Mutations in a nanobody against a DUF3601 domain-containing protein

Target, from Sphingomonadales: MIGPHPSGHWTGAGCKPALQHLAANHRYMVVSEFVDFDGYVHREGEAWTFLGASFLPYDDGQSLFVSLDGKSEWQIRLQWRPDAQGHILDYLERYVQLEEVC

Starting nanobody: QVQLVESGGGLVQAGDSLRLSCAASGLTISDSVMGWFRQAPGREREFVASILSSGTTYYGTDSVKGRFAISRDNAKNTMYLQMNSLKPEDTAVYYCAALRGDSTSPQYDYWGQGTQVTVSS

Co-folded model of the target and the binder:
């Protein structure tokens, strides 16, 4: 997990407002722990606002852009490969869910 | 009272293998997220591998995948990093790290002092 940066640091350059069940400006909670590409441990109960996503096909790099405080922007990097974070991305609804149902 | 002690580093030739060990005391590794990180001079510390309490594993970069394997022996309370086909760019200080399942810390609470791995061409 990389950041914080000012709002728009990544999202201002264009990103997709949805990824699977995630929709921009909705709050999500981690319901099953996982480790991102940077080694950051996303623990159950971690919550953020989803801001958008981008995919870099060169390295199968799926980024989630999130805000913890509504004022700054963080990047969660997930590599869509079996020996990295592929299981998280294949079953994303098992790891993060809309906060209002938690 | 928690201690993590890395061992198994050294000077090797490109193409060689090494196995790093991280012996833990004061915590139970089967209840923890355990990780390996590395830092080369003048570079930021980078994620290498982790193993969750469930036994699920994660790897940090393409350059280590297929060459490195994380494992643990819960009876010995020891985590391992098997490093095969070593390259000069793998030269770094390797650190083990732990995040207890019951920890309130935002991230890894405990770090070893590191073991040097040097790969010559």
């Amino acid at each position: 997990m990389i950041g914080p940066h000012p709002s728009g640091h990544w999202t201002g350059a264009g990103c997709k407002p949805a990824l699977q069940h995630l929709a921009a400006n909705h709050r999500y909670m981690v319901v099953s722990e996982f480790v991102d590409f940077d080694g950051y441990v996303h623990r159950e109960g971690e919550a953020w606002t989803f801001l958008g996503a981008s995919f870099l096909p060169y390295d199968d790099g799926q980024s989630l852009f999130v805000s913890l405080d509504g004022k700054s922007e963080w990047q969660i990097r997930l590599q869509w490969r079996p020996d990295a974070q592929g299981h998280i991305l294949d079953y994303l609804e098992r790891y993060v869910q809309l906060e209002e149902v938690c | 009272q928690v201690q993590l002690v890395e061992s198994g580093g050294g000077l090797v030739q490109a193409g060689d293998s090494l196995r790093l060990s991280c012996a833990a005391s004061g915590l139970t590794i089967s209840d923890s997220v355990m990780g390996w990180f590395r830092q080369a001079p003048g570079r930021e510390r980078e994620f290498v591998a982790s193993i969750l309490s469930s036994g699920t594993t994660y790897y940090g970069t393409d350059s280590v995948k297929g060459r490195f394997a994380i494992s643990r022996d819960n009876a010995k309370n020891t985590m391992y990093l098997q490093m095969n086909s070593l390259k000069p760019e793998d030269t770094a200080v390797y650190y083990c790290a732990a995040l207890r399942g019951d920890s309130t810390s935002p991230q890894y609470d405990y770090w070893g002092q590191g073991t040097q791995v040097t790969v010559s061409s």

The target site centred on strand residues Val35, Gly39, Tyr40 and Val41, flanked by loop residues including Glu33, Asp38, Arg43 and Asp83. Numbering is sequential along each chain, not by an antibody scheme. All structures and binding effects were computed, not measured. Each design was made from, and compared with, the reference: the best design up to that point.

The first design changed tyrosine 58 to isoleucine in CDR2 and serine 105 to proline in CDR3. Tyr58 had rested against target Phe34, Val35 and Ile88, and the Ser105 backbone had hydrogen-bonded to target Arg43. Predicted binding dropped sharply. No reliable complex emerged, perhaps because a ring was lost or the loop stiffened.

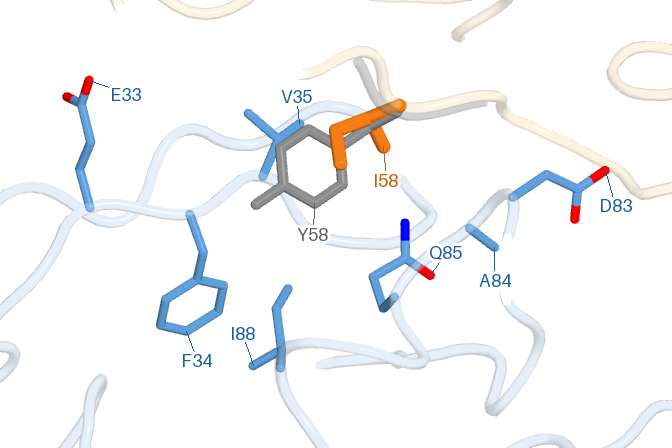
Tyrosine 58 to isoleucine near target Phe34, Val35 and Ile88, with the old side chain gray, the new one orange and target residues blue. Only one of the repeated predictions is pictured each time, with dashes for its possible hydrogen bonds; the text counts only contacts that most of the models share.

Next came leucine 52 to isoleucine and leucine 99 to arginine. Leu52 had grazed target Glu33 and Val35, while Leu99 lay against target Val41 and Arg43. Modelled binding was reduced. In a shifted pose, Ile52 met Val41 and Arg99 hydrogen-bonded to that residue's backbone. Arg99 also sat near the positive Arg43, so repulsion may have contributed.

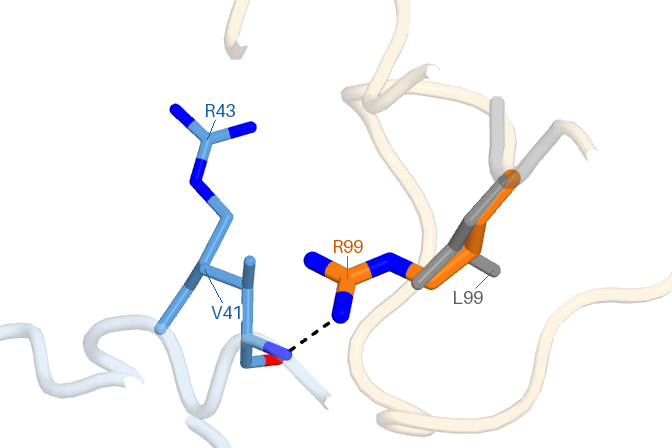
Leucine 99 to arginine, with target Val41 and Arg43.

Leucine 99 to phenylalanine was paired with tyrosine 108 to isoleucine. Both old residues had touched target Val41, and Tyr108 had hydrogen-bonded to the target's Gly39 backbone. This binder was predicted to grip far less firmly and could not be placed with confidence. Isoleucine has no hydroxyl for such a bond, a plausible but unisolated cause.

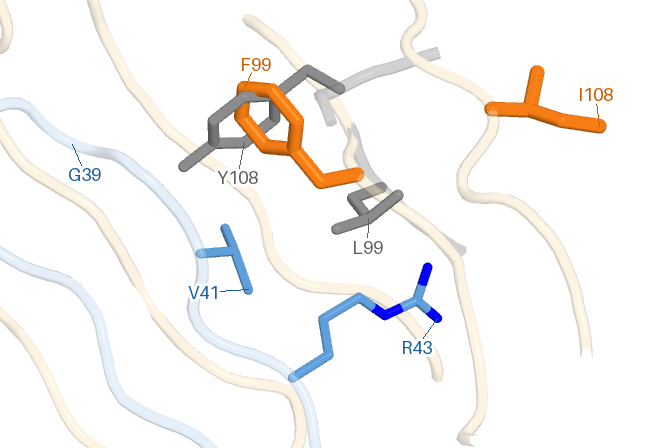
Leucine 99 to phenylalanine and tyrosine 108 to isoleucine, with target Gly39, Val41 and Arg43.

Glutamine 107 to proline replaced a CDR3 residue that leaned on target Tyr40. The prediction was a much looser binder, with no dependable pose. Proline lacks glutamine's reach and polar amide, and may also have distorted the loop.

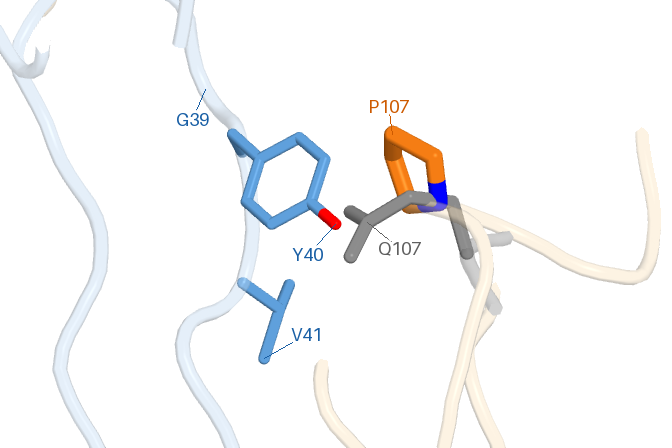
Glutamine 107 to proline, with target Gly39, Tyr40 and Val41.

Glutamine 107 to phenylalanine and tyrosine 108 to leucine together altered the contacts with target Gly39, Tyr40 and Val41. The modelled interaction suffered badly, and docking became uncertain. Neither new side chain can hydrogen-bond, which may matter beside a strand's exposed backbone.

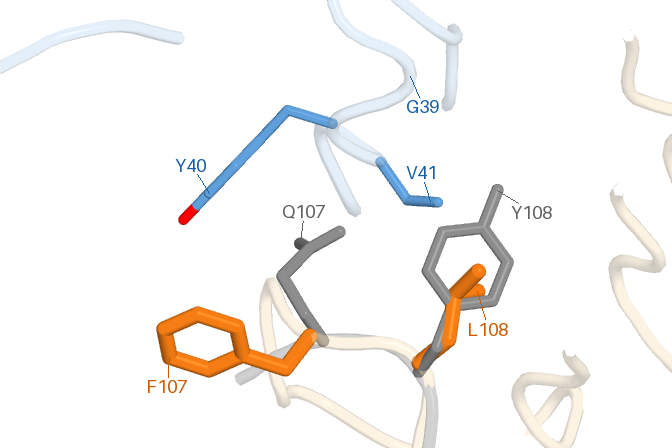
Glutamine 107 to phenylalanine and tyrosine 108 to leucine, with target Gly39, Tyr40 and Val41.

Glutamine 107 to tyrosine was tried alone, again at the contact with target Tyr40. Computed binding fell steeply, leaving no trustworthy structure. Even with Tyr108 retained, a ring seemed a poor substitute for the slender, flexible glutamine.

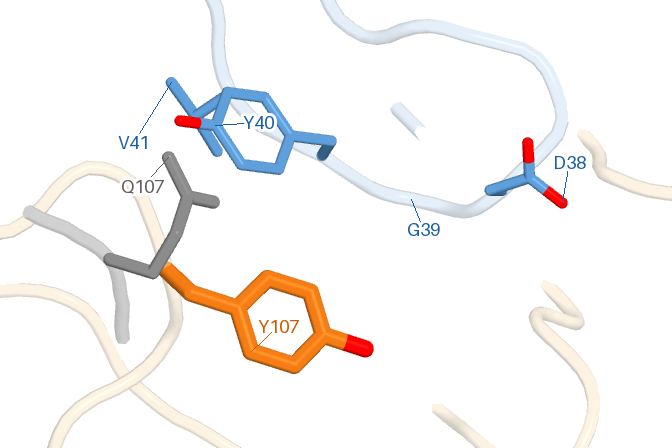
Glutamine 107 to tyrosine, with target Asp38, Gly39, Tyr40 and Val41.

The following design combined serine 50 to asparagine with arginine 100 to glycine. Ser50 had only brushed target Val35, and Arg100 had bonded through its backbone to target Arg43. Predicted binding improved, and this became the reference. The pose shifted, Asn50 hydrogen-bonded to the target's Gly39 backbone, and Gly100 kept the Arg43 bond. Asparagine's longer reach or the removal of a positive charge near Arg43 could have helped.

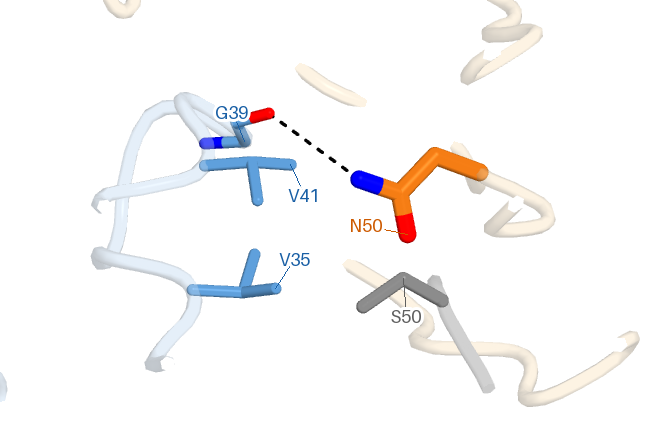
Serine 50 to asparagine, with target Val35, Gly39 and Val41.

Leucine 52 to tryptophan enlarged a residue that now sat against target Val35. The resulting binder was expected to hold far more weakly, and its placement was unresolved. The indole was probably too bulky for this spot.

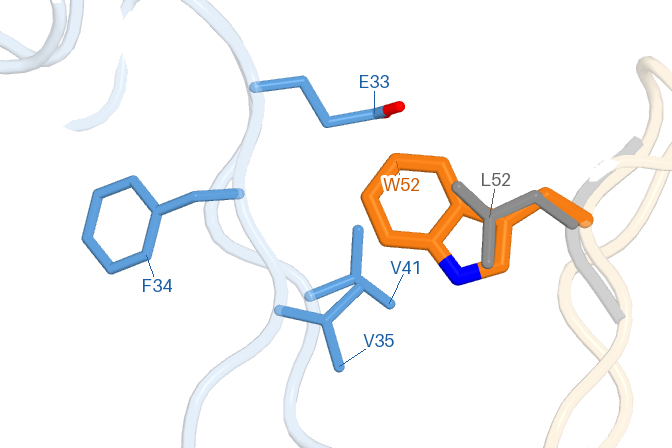
Leucine 52 to tryptophan, with target Glu33, Phe34, Val35 and Val41.

Tyrosine 58 to arginine came with tyrosine 108 to asparagine. Tyr58 had covered target Val35, while Tyr108 touched target Tyr40 and bonded to the Gly39 backbone. The computed verdict was much looser binding, without a credible complex. Losing both rings probably cost packing, though their shares could not be separated.

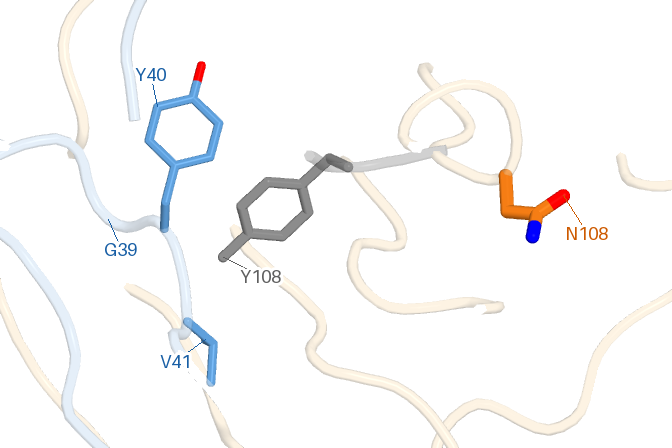
Tyrosine 108 to asparagine, with target Gly39, Tyr40 and Val41.

Serine 103 to tyrosine changed a CDR3 residue in marginal contact with target Arg43. The predicted interaction suffered. Tyr103 found no lasting partner, and as the pose moved, binder Leu99 left Arg43 and binder Lys65 lost a hydrogen bond to the target's Asp83 backbone. The ring apparently disturbed the fit while adding nothing itself.

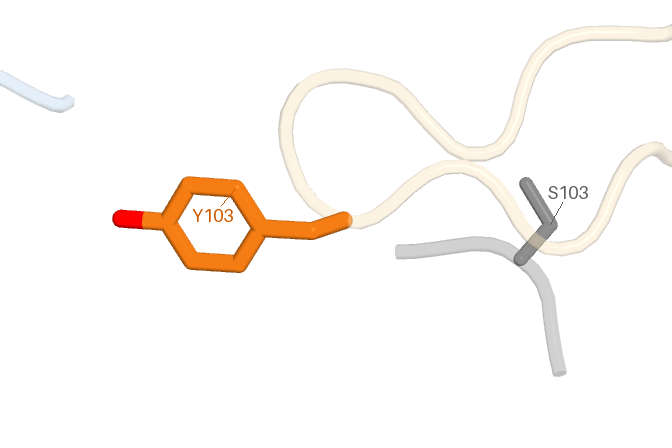
Serine 103 to tyrosine, with no target residue near enough to be drawn.

Valine 33 to asparagine in CDR1 was tried with aspartate 109 to glutamate. Val33 had contacted target Val41, whereas Asp109 had no regular partner. Binding rose in the model, and both mutations entered the reference. Asn33 just reached target Arg43, Glu109 stayed clear of the target, and binder Leu99 gained contact with Val41. Hydrogen bonds from binder Gly101 and Gln107 were lost, so the contacts did not clearly explain the gain.

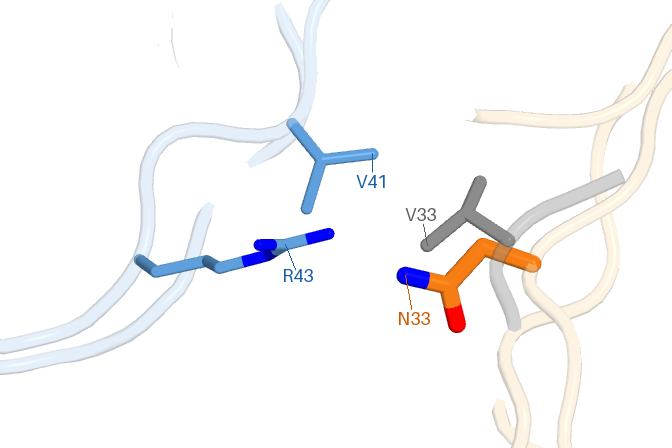
Valine 33 to asparagine, with target Val41 and Arg43.

Asparagine 50 to leucine was combined with serine 103 to alanine. Asn50 by then only skimmed target Val35, Gly39 and Val41, and Ser103 had no stable contact. Predicted binding was greatly reduced, with no well-defined pose. Such faint contacts explained little, although position 50 may favor a small polar group.

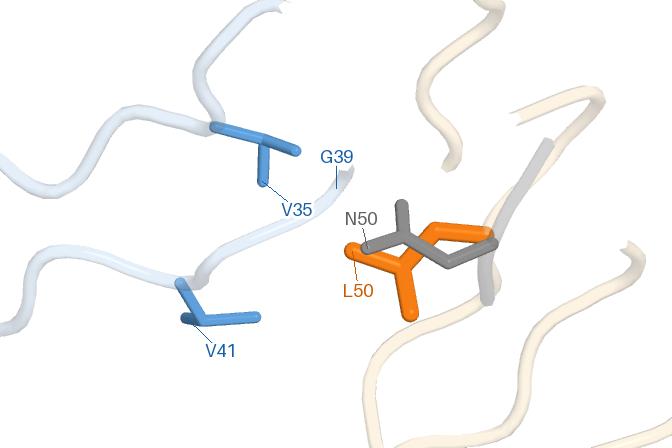
Asparagine 50 to leucine, with target Val35, Gly39 and Val41.

Leucine 99 to tryptophan enlarged the side chain lying on target Val41 and Arg43. It yielded a binder predicted to grip more firmly, which became the reference. Trp99 kept both partners, and its broad indole plausibly suited the valine and the arginine's flat, charged end. In the shifted pose, binder Glu44 formed a salt bridge with target Arg77, Tyr58 met target Glu33, and Asp62 made a backbone hydrogen bond with target Asp83.

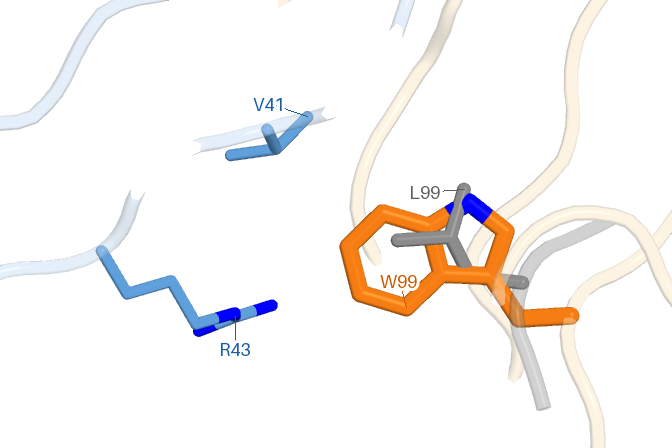
Leucine 99 to tryptophan, with target Val41 and Arg43.

Asparagine 33 to valine was paired with glycine 101 to alanine. Asn33 had lightly touched target Arg43, and Gly101 had no persistent contact. The computed outcome was a much looser binder. Val33 returned to target Val41 and Ala101 stayed unengaged, but Trp99 traded Arg43 for target Tyr40, and Gln107 lost Tyr40 and its hydrogen bond to the Val41 backbone. This suggested a less favorable CDR3 arrangement.

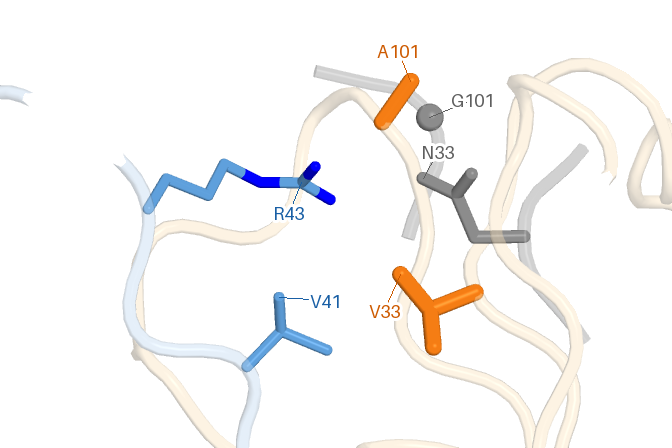
Asparagine 33 to valine and glycine 101 to alanine, with target Val41 and Arg43.

Serine 54 to threonine accompanied glutamine 107 to glycine. Ser54 had no consistent partner, while Gln107 lay against target Tyr40 and Val41 and bonded to the latter's backbone. The modelled interaction suffered heavily. Thr54 remained unengaged, Gly107 scarcely reached Tyr40, and Trp99 left Arg43. Losing the glutamine side chain was the likelier cause.

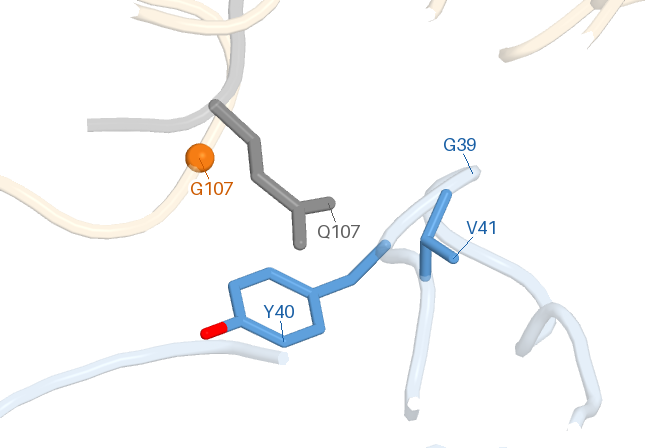
Glutamine 107 to glycine, with target Gly39, Tyr40 and Val41.

Asparagine 33 to valine was then tried alone, replacing the light touch on target Arg43. Predicted binding dropped. Val33 contacted target Val41, but Trp99 lost that contact and Tyr58 left target Glu33. Valine may have competed with position 99 for Val41. The drop was smaller than with Ala101 present, suggesting that Gly101 also mattered.

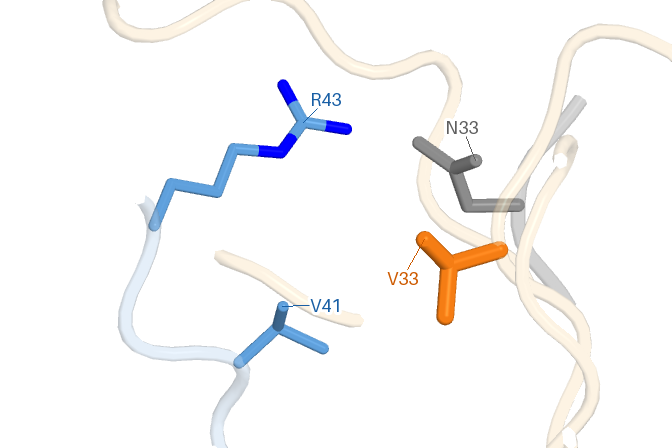
Asparagine 33 to valine, with target Val41 and Arg43.

Tryptophan 99 to leucine was joined by glutamine 107 to aspartate. Trp99 had covered target Val41 and Arg43, and Gln107 had engaged Tyr40 and Val41. Computed binding was much reduced, and no convincing complex formed. Leucine had been tolerated earlier, so the short, charged aspartate probably added to the cost of losing the indole.

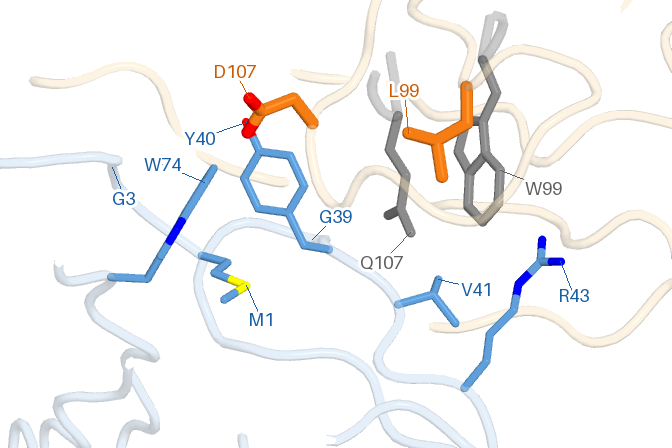
Glutamine 107 to aspartate and tryptophan 99 to leucine, with target Gly39, Tyr40, Val41 and Arg43.

The best design overall carried Asn33, Asn50, Trp99, Gly100 and Glu109. It had a confidently modelled interface and was predicted to bind far better than the starting nanobody.

Final sequence: QVQLVESGGGLVQAGDSLRLSCAASGLTISDSNMGWFRQAPGREREFVANILSSGTTYYGTDSVKGRFAISRDNAKNTMYLQMNSLKPEDTAVYYCAAWGGDSTSPQYEYWGQGTQVTVSS

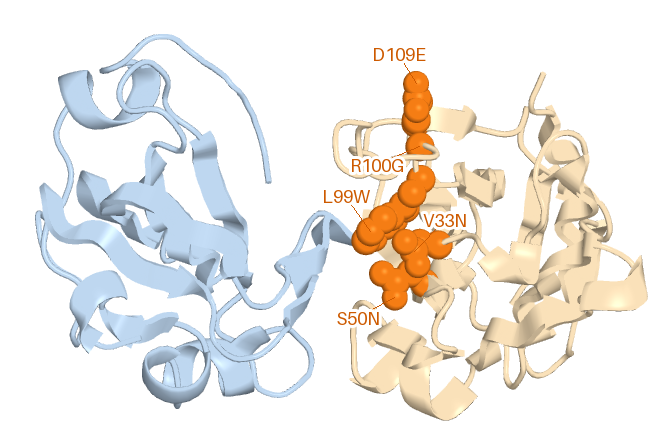
The final complex, with the target pale blue, the binder pale orange and side chains that differ from the start as orange spheres.

The predictions favored a binder that covered the target's Gly39 to Arg43 stretch and hydrogen-bonded to its backbone. That meant tryptophan at binder position 99 over Val41 and Arg43, glutamine at 107 against Tyr40 and Val41, and tyrosine at 108 bonding to Gly39. Binder Phe47 and Tyr58 covered target Val35 and Leu52 met Val41, while Glu44 and Asp62 reached target Arg77 and Asp83. Asparagine was preferred to valine at 33. Asn50, Gly100 and Glu109 arrived in paired mutations, so their individual worth stayed uncertain. The predictions argued against replacing Gln107 or placing tryptophan at 52 or tyrosine at 103. On weaker evidence from paired mutations, they also disfavored replacing Tyr58, Gly101 or Tyr108, or putting positive charge beside target Arg43.